A histidine partway along a β-strand is the landmark of this site on the target, a DUF402 domain-containing protein from Vibrio. The starting design, a 72-residue minibinder, holds it in two ways, pairing a strand with its backbone and resting a helix against it. No experimental measurements are involved: the structures and binding effects are all computed predictions.

Target sequence: MEINKPERKRERWDTHSFYRTTHHLHLTVSGVGGNMIDVLLVECENGKWFIEDSIGDLLDERVFQPLSKDFIEPKFYDDLNIAEKTACEVAAEHLKVSFHDIYPYFEEE

Starting binder sequence: GIKIPRKDLEILVEQLDKLLKYIEKEVDVVEMDMSFEAKDRKKSNIYIVTINVIDKDGFKFRFILKLIVLKN

Predicted complex (target, then binder):
Amino acid sequence: MEINKPERKRERWDTHSFYRTTHHLHLTVSGVGGNMIDVLLVECENGKWFIEDSIGDLLDERVFQPLSKDFIEPKFYDDLNIAEKTACEVAAEHLKVSFHDIYPYFEEE
Amino acid sequence: GIKIPRKDLEILVEQLDKLLKYIEKEVDVVEMDMSFEAKDRKKSNIYIVTINVIDKDGFKFRFILKLIVLKN
Repeated sequence: MEINKPERKRERWDTHSFYRTTHHLHLTVSGVGGNMIDVLLVECENGKWFIEDSIGDLLDERVFQPLSKDFIEPKFYDDLNIAEKTACEVAAEHLKVSFHDIYPYFEEE
Repeated sequence: GIKIPRKDLEILVEQLDKLLKYIEKEVDVVEMDMSFEAKDRKKSNIYIVTINVIDKDGFKFRFILKLIVLKN
């Protein structure tokens, strides 16, 4: 079975061309001790979003690693709200702080 | 009146510089509009920069920078 995957250029998977991405949101969370979480939220042509760690120092299955040796397809989220909430959850876990201290929006269900 | 702590401003300027350099590399910009929002929350400061650009062919692009700085 053949699996479609992006081209690998300069040790980086070219997912931006492969998924024909349309919007970028750069999210940075700076912790008290100067620790930083820096991710990119990327909208694809089909309206789905994924979270990317372009630096390669955040190992988390919810976050796509473009520098990985093997291509592992990103986890896709249905919209920006879900992707941003997830990215903030990842950041809170890694910085060991409360999600509510960093998530900018009050969410109501 | 927006008051930004020096620490936060240093991070914001660094991240904004990176984004602006990226835009200049990827887009032939003929028009740029930038807006800034800051939120002072109990445990964090939140800064949002929205950059709208128009390229030489009239195509519009939007880039957003969100910086969240946790308070001590």

That histidine is the target's H26. The binder's third strand runs alongside it, with I64, K66, I68 and L70 making backbone hydrogen bonds to target H26, T28 and S30. Their side chains lie against target residues including L25, L27, V29 and I102, and binder K66 forms a salt bridge with target E84. L19, in the binder's first helix, leans on the histidine, while binder R41, K43, S44 and I46 meet the target between H100 and P104. This design is the first template, meaning the best design so far, from which each mutant is made.

## Mutant 1: positions 43 and 68

The K43->N + I68->L mutant is predicted to underperform the template in binding the target. In the binder's loop, N43 still lies against target D101 and adds a hydrogen bond to it. On the third strand, L68 keeps the isoleucine's backbone pairing and its contacts with target L27, V29 and I102. Elsewhere, the binder's helix gains contacts with target T28 and D38, while binder R41 loses its bond to the backbone of target Y103. These exchanges do not clearly explain the decline, and neither mutation is kept.

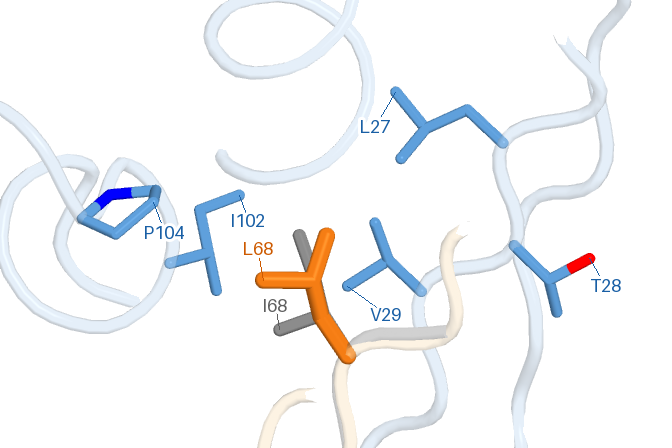
I68->L near target L27, V29 and I102, with the old side chain in gray, the new one in orange and target residues in blue. Each close-up shows one of several predicted models, with close polar atoms joined by dashes; some don't hold up in repeat predictions, and the text doesn't count them.

## Mutant 2: position 15

With Q15->K in place, the target is predicted to be engaged better than by the template. The glutamine, on the binder's first helix, only grazes target T28, M36 and D38. Lysine settles against T28 and makes a salt bridge with D38. Its shape probably suits this spot, with a long aliphatic stem to cover the threonine and a positive tip to meet the carboxylate. This mutant becomes the template.

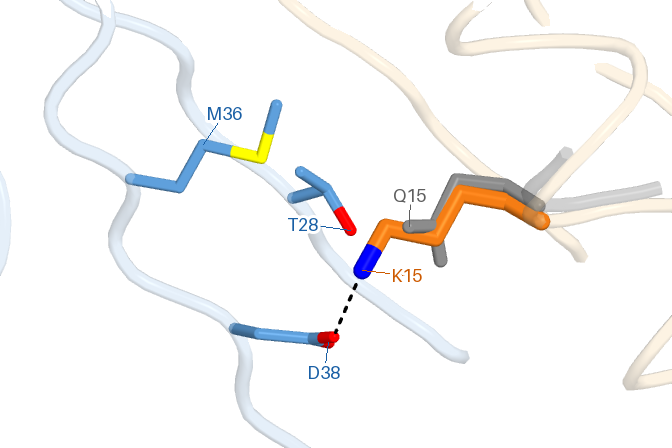
Q15->K on the binder, with target T28, M36 and D38.

## Mutant 3: positions 20 and 67

Once L20->E + L67->F is introduced, the modelled interaction weakens. Binder position 20, in the helix, has no lasting contact with the target as either residue, and F67 sits on target T28 as the leucine does. Binder R62 and F63 pick up contacts with target H24, but binder R41 lets go of the backbone at target H100 and Y103. That loss may matter, or a charge in place of leucine may disturb the binder's own packing. The template stays as it is.

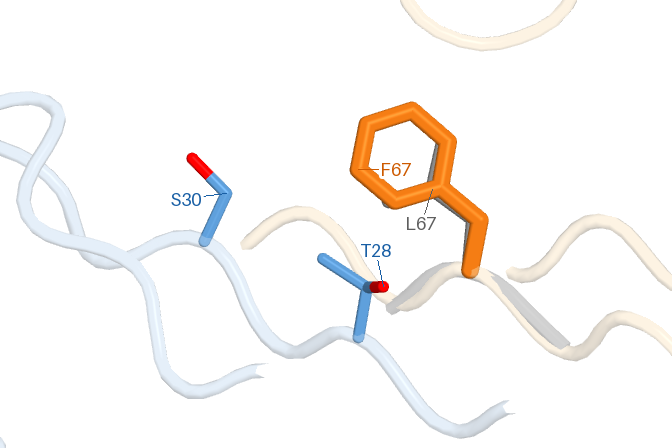
L67->F beside target T28 and S30.

## Mutant 4: positions 39 and 68

The K39->L + I68->F mutant is expected to associate with the target less readily than the template does. K39, on the binder's first strand, only brushes target P104, and leucine there makes no consistent contact. F68 keeps the backbone pairing and reaches target L27 and C88 as well as V29 and I102, while binder R41 again loses its bonds to target H100 and Y103. The ring may be too bulky for this hydrophobic patch, although its effect cannot be separated from that of L39. Both mutations are dropped.

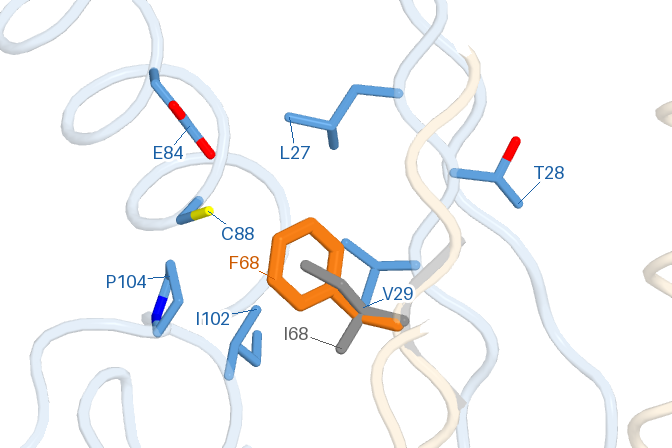
I68->F among target L27, V29, C88 and I102.

## Mutant 5: positions 15 and 65

With K15->Q + L65->F, the binder appears in the model to hold the target less tightly. F65, on the third strand, rests on target H26, which the leucine hardly reaches. However, the return to glutamine gives up the salt bridge to target D38 and the packing on T28, and binder I11 and L19 come away from target M36 and H26. Since mutant 2 isolates the value of K15, its removal is the likely main cause. The template keeps its lysine.

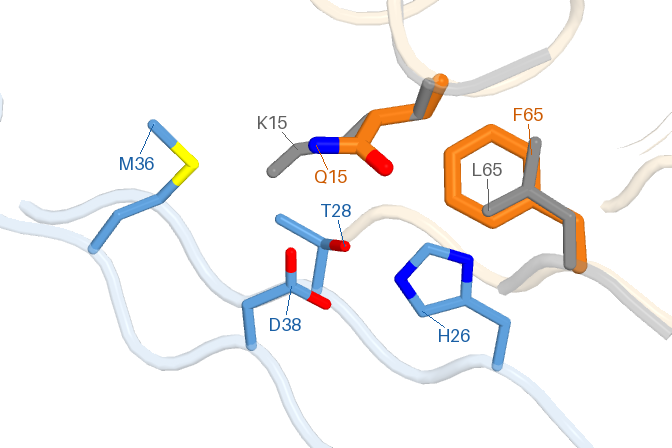
K15->Q + L65->F with target H26, T28, M36 and D38.

## Mutant 6: position 71

With K71->E installed, the design is predicted to be an inferior binder. This loop residue near the binder's C-terminus only skims target V32 before and after, so the contacts offer no explanation. A longer-range electrostatic cost of reversing the charge is possible. K71 stays.

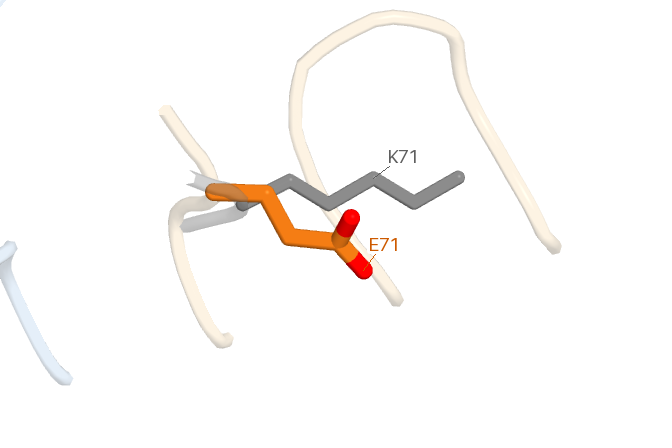
K71->E on the binder, with no target residue near enough to be drawn.

## Mutant 7: positions 70 and 71

The computed binding of L70->R + K71->P falls far below the template's. The mutant cannot be placed reliably on the target, so there are no new contacts to read. In the template, binder L70 pairs with the backbone of target S30 and nestles among G31, V97, D101 and I102. Arginine would bring a charge into that largely nonpolar corner, and a neighbouring proline could distort the end of the strand. Either might be responsible, and neither is carried forward.

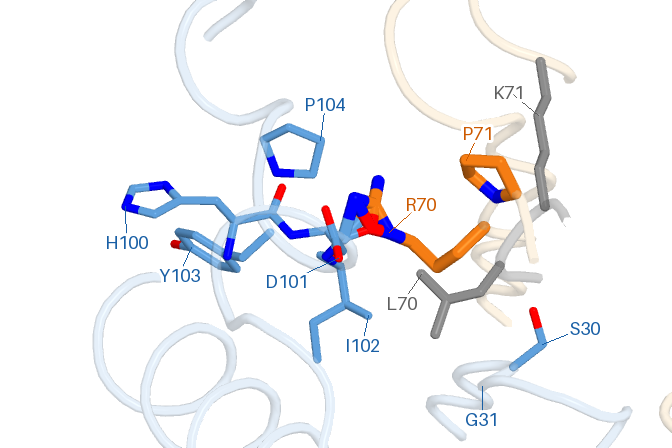
L70->R + K71->P with target S30, G31, D101 and I102.

## Mutant 8: positions 61 and 64

With F61->L + I64->T in place, the target is predicted to be engaged far better than by the template. Both positions lie early in the binder's third strand. L61 rests on target T22, whereas the phenylalanine has no stable contact. T64 keeps the backbone bonds to target H24 and H26 and the packing on L25, and adds a hydrogen bond to H23. Between them, binder R62 now pairs with the backbone of target T22 and H24, and binder F63 lies against H24.

The two strands are thus zipped together over a longer stretch, which plausibly explains the gain. Threonine retains the β-branching that favors a strand while offering a hydroxyl to a polar neighbour, but neither mutation is tested alone, so the credit belongs to the pair. Both join K15 in the new template.

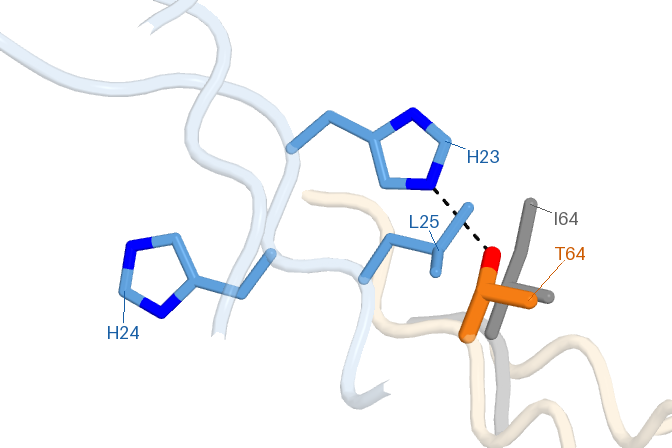
I64->T alongside target H23, H24 and L25.

## Mutant 9: position 62

Once R62->P is introduced, the predicted interaction weakens. The arginine makes backbone bonds with target T22 and H24 and lies against H23, whereas proline scarcely meets any of them. Its binder neighbours L61 and F63 lose their packing too. Proline has no amide hydrogen to donate and fits poorly in a paired strand, so it probably frays this end of the sheet. R62 is retained.

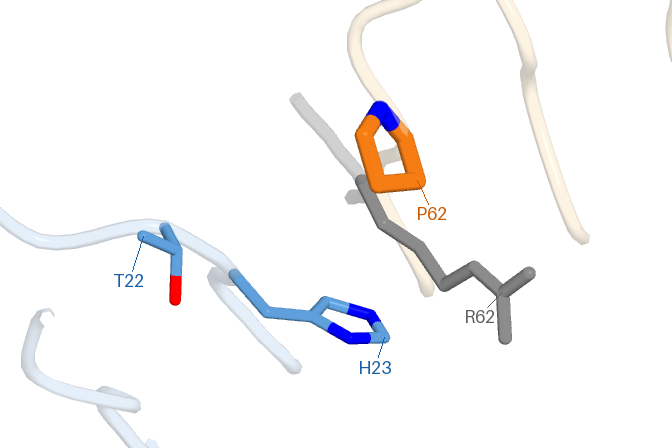
R62->P next to target T22 and H23.

## Mutant 10: position 41

The R41->E mutant is expected to associate about as readily as the template. By this stage the binder's loop arginine has only glancing contact with target H100, Y103, P104 and F106, and glutamate settles on P104. Tolerance of a charge reversal suggests that this side chain contributes little in the present template, which is left unchanged.

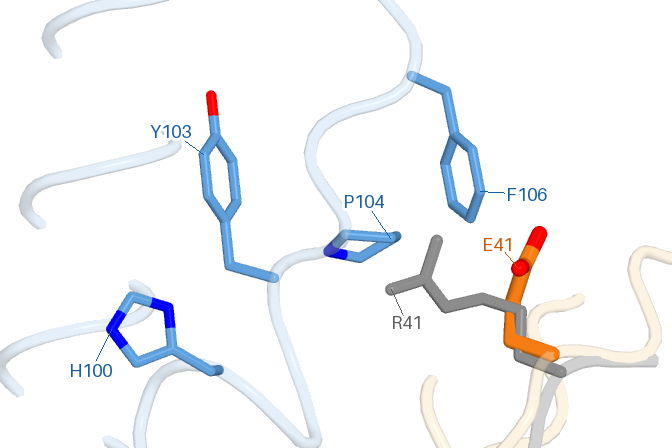
R41->E near target H100, Y103, P104 and F106.

## Mutant 11: positions 46 and 65

With I46->F + L65->H, the modelled binder appears to hold the target about as tightly as before. Both original side chains sit at the fringe of contact. F46, on the second strand, now covers target P104 and Y105, and binder H65 meets target H26 and hydrogen-bonds to T28. Meanwhile, binder K66 and I68 leave target L27 and pick up L25 and P104, respectively. The packing seems to be redistributed without net benefit, and the mutations are not adopted.

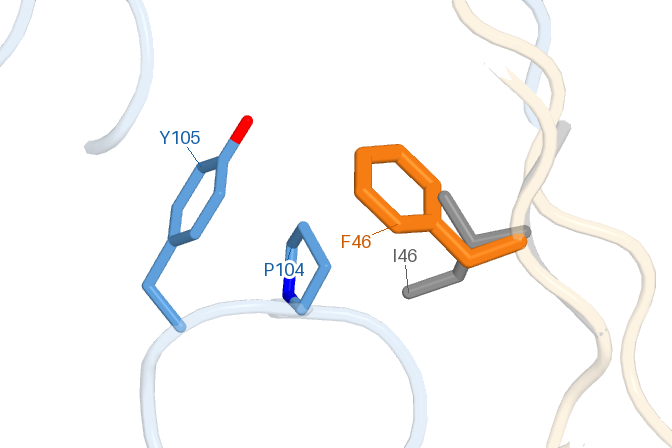
I46->F with target P104 and Y105.

## Mutant 12: positions 15 and 64

With K15->Y + T64->N installed, the design is predicted to be a far inferior binder. Y15 lies on target T28 and M36 but cannot form the salt bridge to D38. Binder I11 also loses target M36, and binder I68 loses target L27. N64 preserves the threonine's contacts, including the hydrogen bond to target H23. The missing charge is a natural suspect, in line with mutants 2 and 5, though asparagine's weaker preference for strands may add to the cost. K15 and T64 remain.

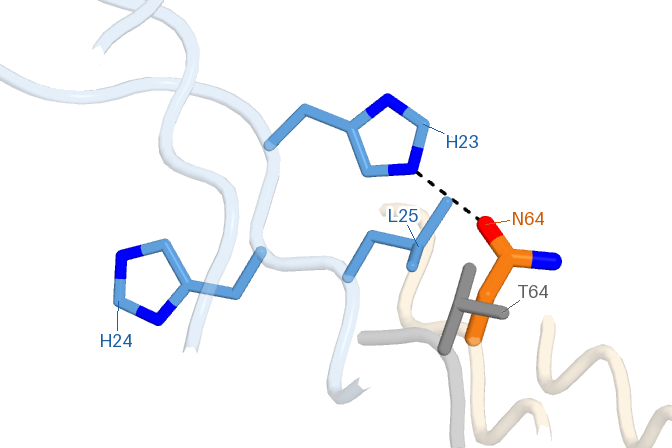
T64->N beside target H23, H24 and L25.

## Mutant 13: positions 41 and 68

The predicted binding of R41->A + I68->L roughly parallels the template's. A41 trades the arginine's faint contacts for packing on target P104. L68 keeps the backbone pairing and the contacts with target L27 and V29, but no longer reaches I102. Leucine is evidently tolerated in this setting, which cautions against blaming it alone for mutant 1. The template is unchanged.

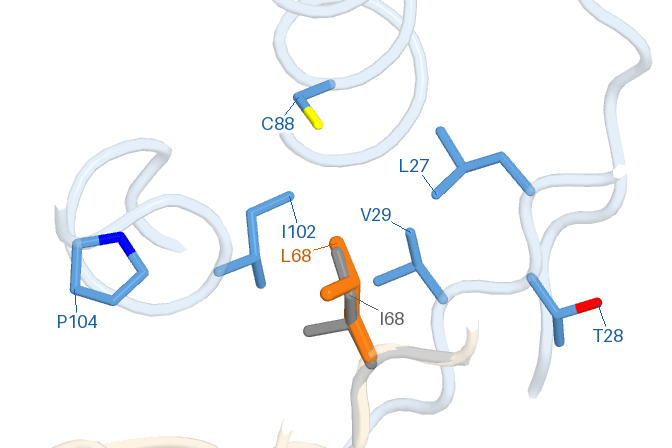
I68->L among target L27, V29, C88 and I102.

## Mutant 14: position 60

With K60->L in place, the target is engaged about as well as by the template, according to the prediction. Either side chain at this early position of the binder's third strand only brushes target T22. Binder L61 loses its packing on T22 with no evident penalty, which hints that this contact is not the main source of the gain in mutant 8. K60 stays.

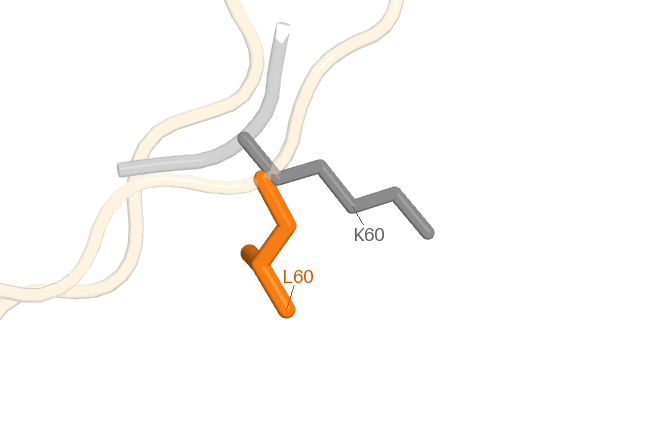
K60->L on the binder, with no target residue close enough to show.

## Mutant 15: positions 44 and 67

Once S44->I + L67->I is introduced, the computed interaction persists at much the same strength. On the binder's second strand, position 44 exchanges a hydrogen bond to the backbone of target D101 for nonpolar contact with I102, while binder I67 still rests on target T28. Target D101 gains a salt bridge with binder K43 and loses contact with binder L70. These trades may simply cancel, and neither mutation is kept.

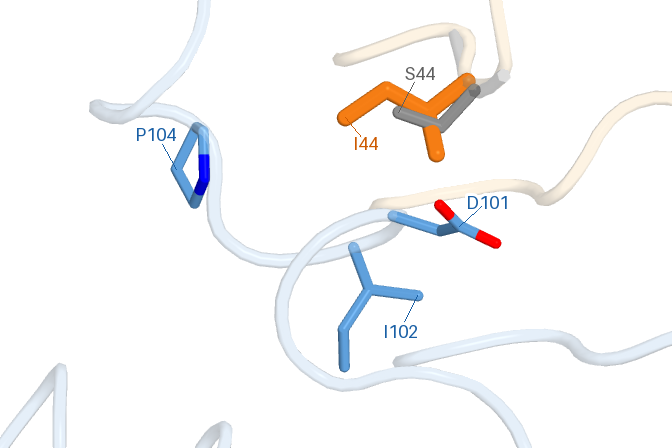
S44->I near target D101, I102 and P104.

## Mutant 16: positions 66 and 72

The K66->Q + N72->I mutant is expected to associate about as readily as the template. Q66 keeps the backbone bonds to target H26 and T28 and the packing on L27. It replaces the salt bridge to target E84 with a hydrogen bond and loses the bond to Y105. The binder's terminal residue hardly reaches target V32 in either form. A charge at binder position 66 therefore seems dispensable when a long polar side chain remains. The template stands.

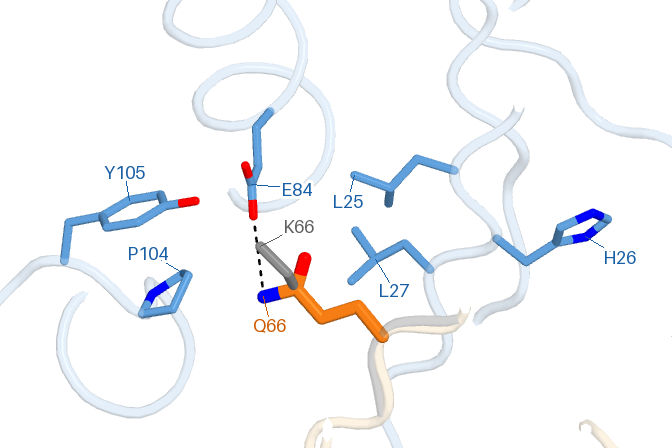
K66->Q with target H26, L27, E84 and Y105.

## What the target wants

The best design overall is mutant 8, which carries Q15->K + F61->L + I64->T. It is predicted to bind far better than the starting design, and its interface is modelled with confidence.

Final binder sequence: GIKIPRKDLEILVEKLDKLLKYIEKEVDVVEMDMSFEAKDRKKSNIYIVTINVIDKDGFKLRFTLKLIVLKN

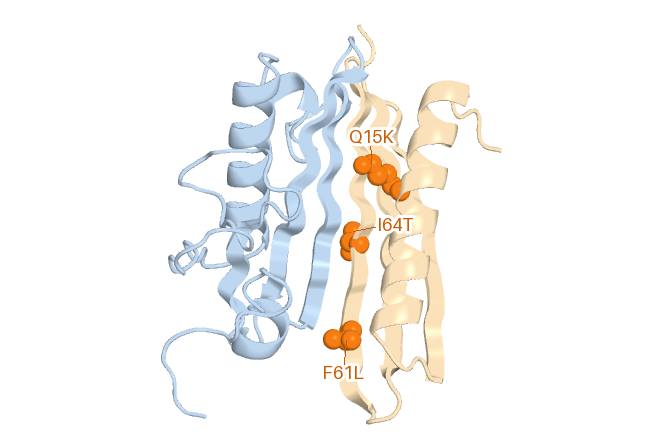
The final complex, with the target in pale blue, the binder in pale orange and the side chains from Q15->K + F61->L + I64->T as orange spheres.

Above all, the predictions favor a binder strand paired with the target from T22 to S30, through binder positions 62, 64, 66, 68 and 70. At the histidine-rich end, they favor binder L61 and T64 together, with a residue at 62 that can donate a backbone hydrogen bond. Further along, they favor a long polar side chain at 66 facing target E84, and aliphatic residues at 68 and 70 against target L27, V29, V97 and I102. On the binder's helix, a lysine at 15 reaching target D38 is the one gain traced to a single mutation, with I11 and L19 covering target M36 and H26.

The predictions argue against proline in the paired strand, removal of the charge at binder position 15, and glutamate at 71. Phenylalanine at 68, arginine at 70 with proline at 71, and glutamate at 20 with phenylalanine at 67 also fare poorly, though all are seen only in double mutants. Binder positions 41, 44, 46, 60 and 72 accept the substitutions tried, but extra contacts at these margins bring no predicted gain in binding.